A β-sheet offers a binder no obvious cavity, only a surface where greasy side chains alternate with charged and polar ones. The chemical problem was to cover the nonpolar patches without stranding a charge or hydrogen-bonding group. The target was a bacterial N-acetylglutamate synthase, possibly just one domain of it, and the binder was a 93-residue miniprotein.

Target sequence: MNYQGKSFRPISNSDNGETSEETLFHYQQEGNILTCEYAGGKIIKGHLIGLVDREGKINMRYHQVNTSGELMTGICHSVPEKMENGKIRLHETWQWTSGDQSKGNSVLEEI

Starting binder sequence: QNFSYSIDDDGLLLSSDLMTFFHYLLFNDEDFGKEFARLFQAGDDEGAIRLMFKYFSKQFPEIEEDVLWKSIKRMFEEKKGVMGDLVDTYLAQ

Here is the predicted structure of the unmutated complex.
């Protein structure tokens, strides 16, 4: 699966996350390397880099500055689901590697 | 967390809507997560479907049980690959 030029919107996130429905992810991908810069919700500026496997699963590292001025880092694993309308939903399982190192989950939906 | 659903032309809940609640349960309900992963890894499809029905019927009490059962069975058949990927993620943590 190739995510180049695809855009995603969070439709849910755990309470300890920082994204909101305003945090849009406009993905870039070259080969199996995925990148994104993002902002919105509690995030002033964020960046991620990830590896995409042949099934479209993504193993990501991210870092972002939040509205409290804190530098947050984490890991995220995304599992793609093709919906009945043909658009992609991403099921994300993430963990902070900074702060309290808590875990969470989110769902992104292709715009 | 709110979990919405749509009814399709067959009168069943859309599988992708049910997958949102399944994903939440797997990672946020310890009893569900442990038991579902065990049943799924054992290939106990009927046990896995019955466990989902137990939890989903509590979340969607307005849905007739026969409709919910058929919807979950269809979801399991259609999304088994995605469920497997999520179970693998759950077990790796």

All structures were computed, and effects on binding were inferred from those models, not measured.

The starting design, which was the first running best, met the sheet mainly through helices 1 and 4. On helix 1, S15 and S16 hydrogen-bonded to the target's loop residue E84, while M19, T20, H23 and F27 lay across the strands. From helix 4, K79 and D85 formed salt bridges with target E81 and K57, respectively. Edited positions always refer to the binder.

## Candidate 1: S16A and L86K

S16A with L86K was predicted to diminish binding greatly. S16 had rested against target M83 and hydrogen-bonded to E84 and R89, while L86 had covered target V79. Alanine lacks serine's hydroxyl, and lysine brings a charge to a nonpolar contact, so either could have been responsible. The model gave no reliable placement from which to read new contacts.

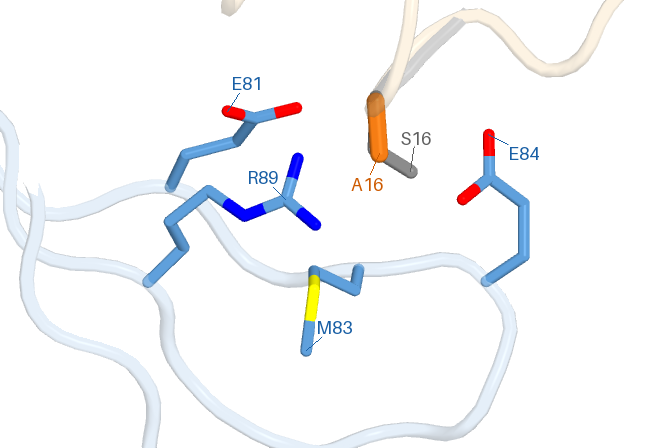
S16A, overlaid on the earlier pose near target E81, M83, E84 and R89, with the old side chain gray, the new one orange and target residues blue. The close-ups each come from a single predicted structure, whose polar contacts are dashed; only those that persist from model to model count as bonds in the text.

## Candidate 2: F27Y and T89I

Predicted binding was essentially unchanged by F27Y and T89I. Tyrosine lay against target T93 just as phenylalanine had. On helix 4, isoleucine gave up threonine's hydrogen bond to target H77 but packed against both H77 and T93, perhaps an even trade. Neither edit was kept.

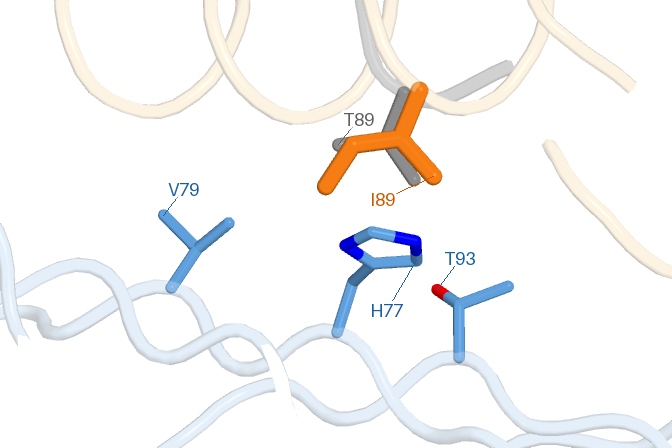
T89I beside target H77, V79 and T93.

## Candidate 3: V82L

V82L was predicted to diminish binding. Valine on helix 4 had touched target E81, and the longer leucine reached V79 and H91 as well. Elsewhere, binder L86 gained target H91, and binder Q93 made a backbone hydrogen bond to target K103. These added contacts did not explain the decline, and valine stayed.

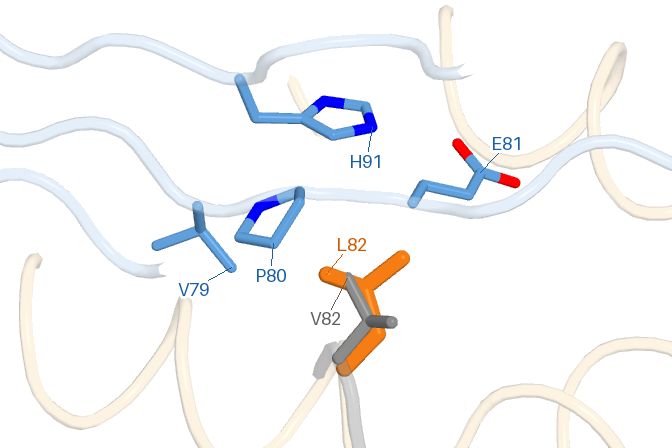
V82L among target V79, P80, E81 and H91.

## Candidate 4: D85S

D85S made little difference to predicted binding. The helix 4 aspartate had paired with target K57 but also sat near the like-charged E55. Serine removed both attraction and repulsion, which may have cancelled, and retained contact with target V79. Binder T89 also lost its hydrogen bond to target H77. The edit was not carried forward.

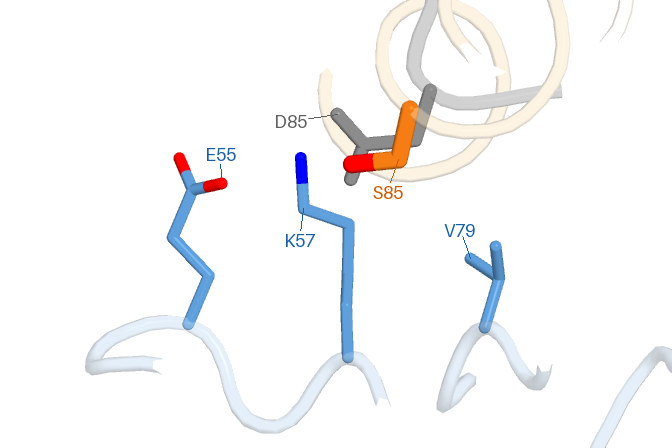
D85S with target E55, K57 and V79.

## Candidate 5: L86M and T89I

Together, L86M and T89I left predicted binding about where it was. The flexible methionine kept leucine's contact with target V79 and extended to H91. Isoleucine again replaced a hydrogen bond to target H77 with packing, this time without touching T93. Helix 4 seemed to tolerate these nonpolar substitutions, but the starting design remained the running best.

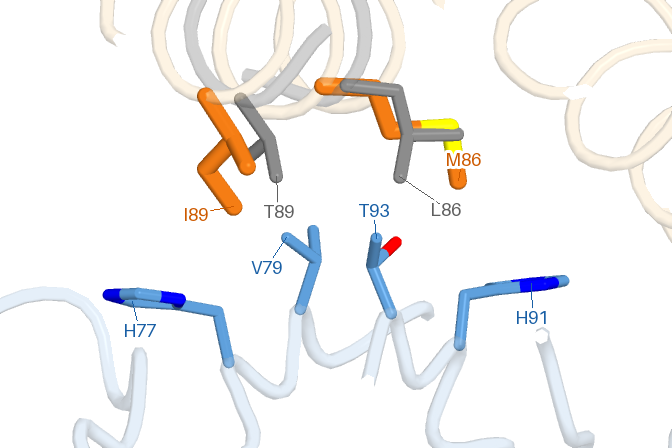
L86M and T89I facing target H77, V79, H91 and T93.

## Candidate 6: L14A and D17P

The pair L14A and D17P was predicted to diminish binding. In the loop before helix 1, alanine only grazed target E84, where leucine had packed. Position 17 was marginal to target R89 before and after, though proline removed a negative charge and a backbone NH. Either change might have outweighed a new hydrogen bond from binder S16 to target E81. Both were dropped.

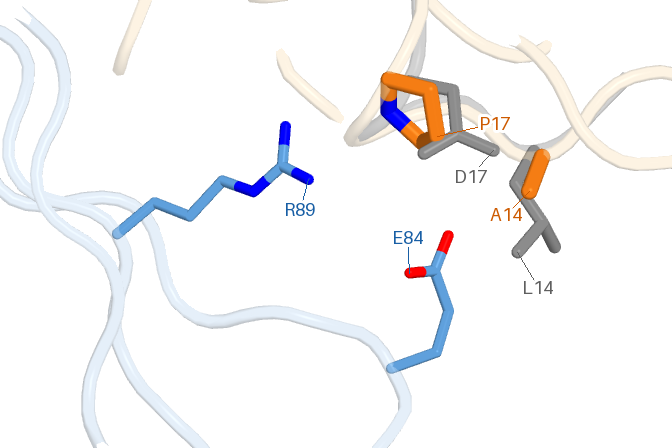
L14A and D17P near target E84 and R89.

## Candidate 7: L14T and M19F

L14T and M19F were predicted to boost binding. Threonine made only glancing contact with target E84. On helix 1, phenylalanine kept methionine's contact with target E81 and added H91, which also gained a hydrogen bond from binder H23. A flat aromatic ring plausibly suited the neighbouring histidine, although neither edit was tested alone. This became the running best.

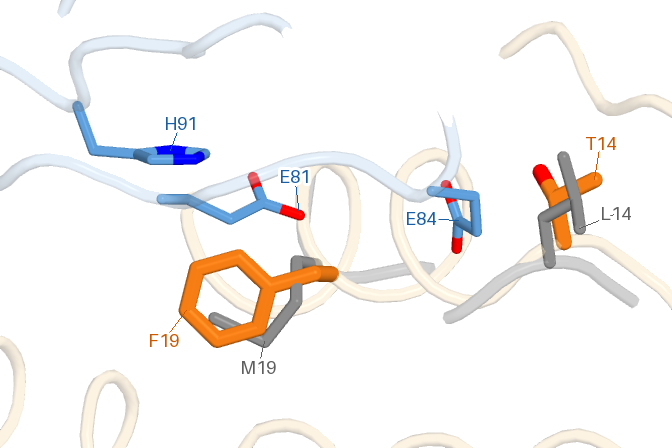
L14T and M19F with target E81, E84 and H91.

## Candidate 8: T20L

A boost in binding was predicted for T20L. Threonine on helix 1 had hydrogen-bonded to target R89, whereas leucine packed against I11, R89 and V107. Those two aliphatic residues and arginine's hydrocarbon stem offered a largely nonpolar patch, and covering it apparently outweighed the lost bond.

The gain came despite other losses: binder D17's salt bridge to target R89, H23's hydrogen bond to target H91, and F27's contact with target T93. The new running best carried L14T, M19F and T20L.

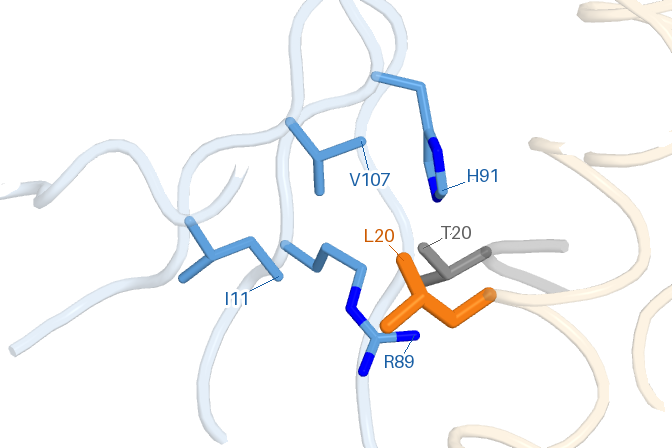
T20L against target I11, R89, H91 and V107.

## Candidate 9: F19I and L20T

Combining F19I with L20T was predicted to diminish binding sharply. Isoleucine touched target H91 but no longer E81, and threonine merely brushed R89, H91 and V107. Binder S15 and S16 lost their hydrogen bonds to target E84, and the gains, including D17's restored salt bridge to target R89, did not compensate. Reversing the previous edit probably accounted for some of the fall, and a β-branched residue may have been a poor substitute for the ring at 19. The running best stood.

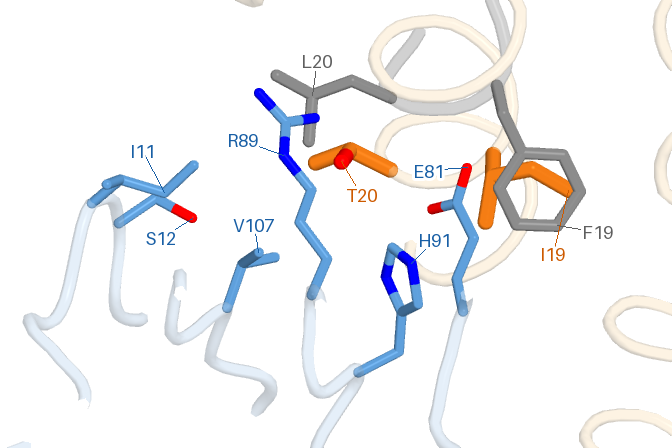
F19I and L20T with target I11, E81, R89, H91 and V107.

## Candidate 10: S16R

On its own, S16R was predicted to diminish binding severely. Serine's contacts with target M83, E84 and R89 disappeared, and arginine scarcely reached I11. The binder shifted, gaining contacts with target T93 and N105 through H23 and F27 but loosening at S15, F19 and L20. A long cationic side chain probably could not fit where serine had tucked close to the backbone, beside the target's own arginine. Serine was retained.

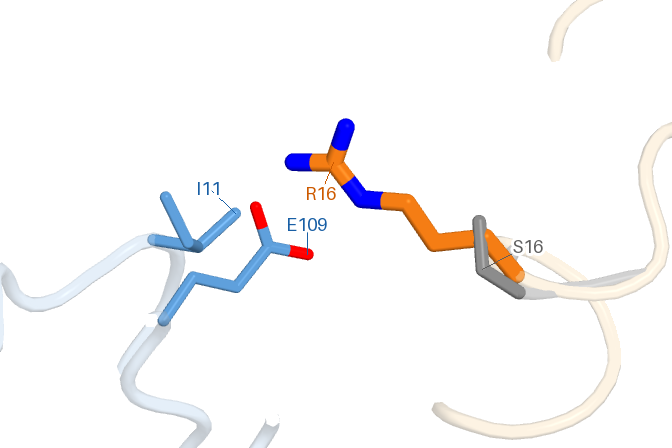
S16R near target I11 and E109, with the old binder overlaid on the new pose.

## Candidate 11: Q1A

With Q1A, predicted binding hardly moved. The N-terminal glutamine had only skimmed target S12, and alanine made no consistent contact, so there was seemingly little to lose. The edit was not adopted.

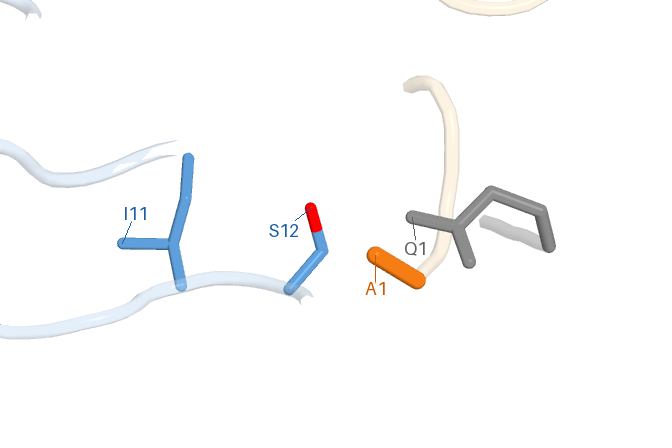
Q1A near target I11 and S12.

## Candidate 12: S15E and H23I

S15E plus H23I was predicted to diminish binding drastically. S15 had made a backbone hydrogen bond to target E84, and H23 had lain against target H91. Glutamate could have been repelled by E84, while isoleucine removed a polar ring from the middle of the helix 1 contact face. With no dependable pose, these explanations remained conjecture. Both edits were discarded.

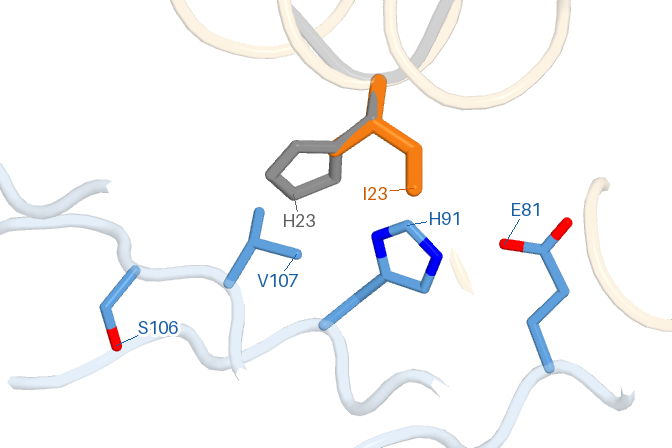
H23I overlaid on the earlier pose, with target E81, H91, S106 and V107.

## Candidate 13: F19Y and L86F

A steep drop in binding was predicted for F19Y with L86F. F19 had packed against target E81 and H91, and L86 against V79 and the same H91. Enlarging both may have crowded that histidine or buried tyrosine's hydroxyl without a partner. The complex could not be modelled confidently, and the running best was unchanged.

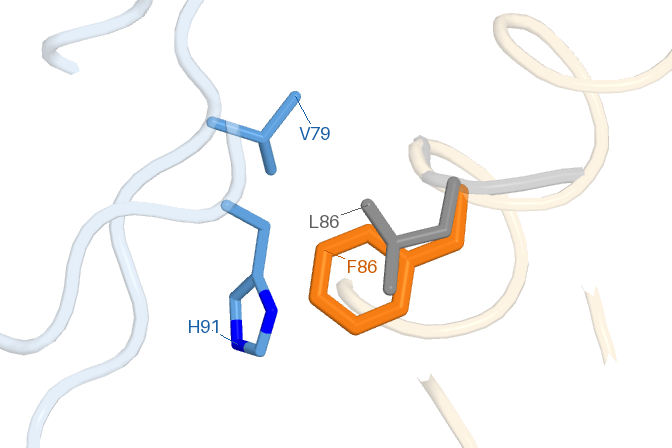
L86F overlaid on the earlier pose beside target V79 and H91.

## Candidate 14: F19E and L20M

F19E and L20M were likewise predicted to diminish binding greatly, and no trustworthy pose emerged. Glutamate put a negative charge where phenylalanine had touched target E81, making repulsion a likely cause. Methionine was the milder change, though it may have covered target I11, R89 and V107 less well than leucine. Neither was carried forward.

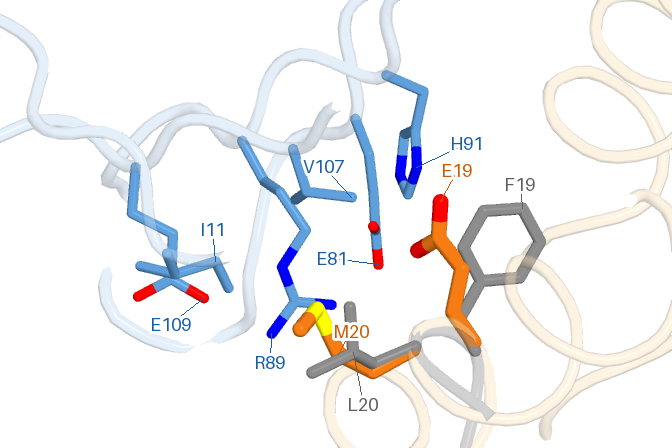
F19E and L20M overlaid on the earlier pose, with target I11, E81, R89, H91 and V107.

## Candidate 15: L20D and Q93Y

Predicted binding fell heavily with L20D and Q93Y. Aspartate abandoned leucine's patch apart from a faint touch on target V107, consistent with the cost of burying a carboxylate. At the binder's C-terminus, tyrosine kept contact with target T93 and added H77, but lost the backbone hydrogen bond to K103. The pose moved, and binder S15 and S16 lost their backbone bonds to target E84. The pair was rejected.

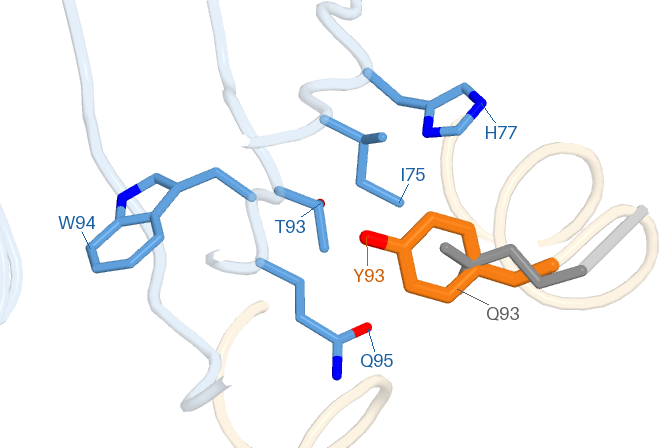
Q93Y near target H77, T93 and Q95, with the old binder overlaid on the new pose.

## Candidate 16: S16K and L20F

S16K together with L20F was predicted to diminish binding. Lysine lost serine's hold on target M83, E84 and R89, only grazing I11 and E109. In a shifted pose, phenylalanine left target I11 and R89 to lie against S12, N13, N105, S106 and V107, with a backbone hydrogen bond to N105. The decline was milder than with S16R, so the ring may have offered partial compensation, but the running best held.

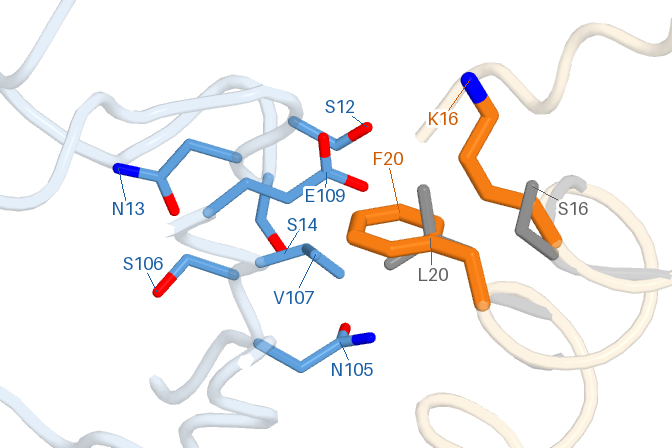
S16K and L20F near target S12, N13, N105, V107 and E109, with the old binder overlaid on the new pose.

## Candidate 17: T14Y and T89S

The pairing of T14Y and T89S was predicted to boost binding. Tyrosine packed against target E84, as threonine did in the running best. Serine withdrew from target H77 and T93, leaving only light contact with them and V79. Meanwhile, binder H23 regained its hydrogen bond to target H91 and reached V107, and F27 returned to target T93. A smaller residue on helix 4 may have let helix 1 settle, or tyrosine may have covered the loop better. Both edits were kept.

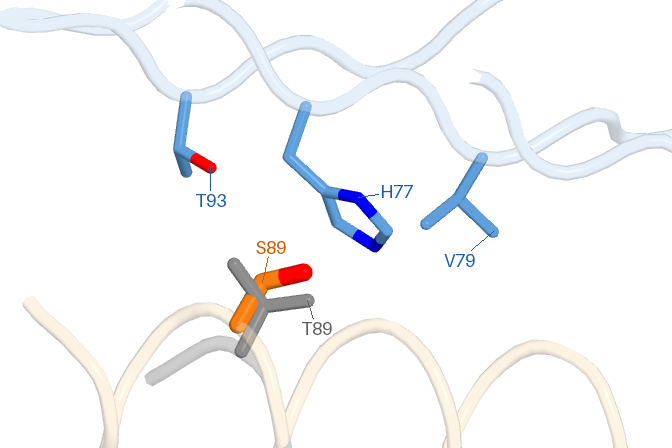
T89S with target H77, V79 and T93.

## What the predictions favored

Candidate 17 was the best overall. It carried L14Y, M19F, T20L and T89S, and was predicted to bind far better than the starting design, with a confidently modelled interface.

Final binder sequence: QNFSYSIDDDGLLYSSDLFLFFHYLLFNDEDFGKEFARLFQAGDDEGAIRLMFKYFSKQFPEIEEDVLWKSIKRMFEEKKGVMGDLVDSYLAQ

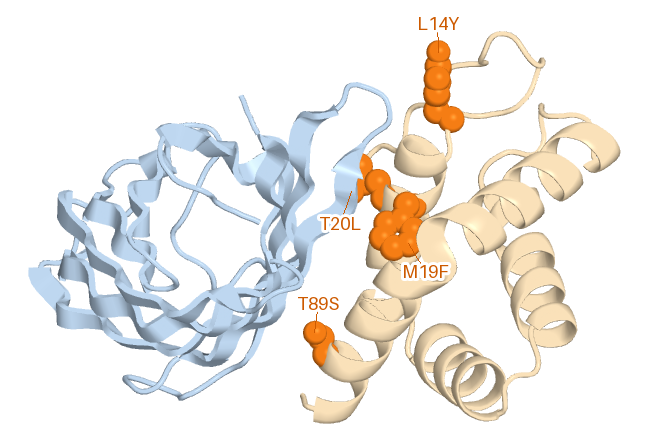
The final complex, with the target pale blue, the binder pale orange and side chains that differ from the start shown as orange spheres.

The predictions favored a helix 1 that held the target loop by hydrogen bonds and covered the sheet with well-fitted side chains. That meant serines at 15 and 16 for target E84, phenylalanine at 19 for E81 and H91, leucine at 20 for I11, R89 and V107, and histidine at 23 for H91. An aromatic residue at 27 covered target T93. Of these preferences, S16 and L20 had direct support from single edits.

Helix 4 contributed K79 opposite target E81 and a moderate-sized nonpolar residue at 86 over V79 and H91. The D85 salt bridge appeared dispensable, position 89 tolerated isoleucine or serine in paired edits, and tyrosine at 14 was favored alongside S89.

The models argued against long cationic residues at 16, leucine at 82 and, from paired edits only, acids at 15, 19 or 20, lysine at 86, and enlarging 19 and 86 together. Extra contacts were not enough in themselves: every design favored by the predictions preserved the hold on target E84.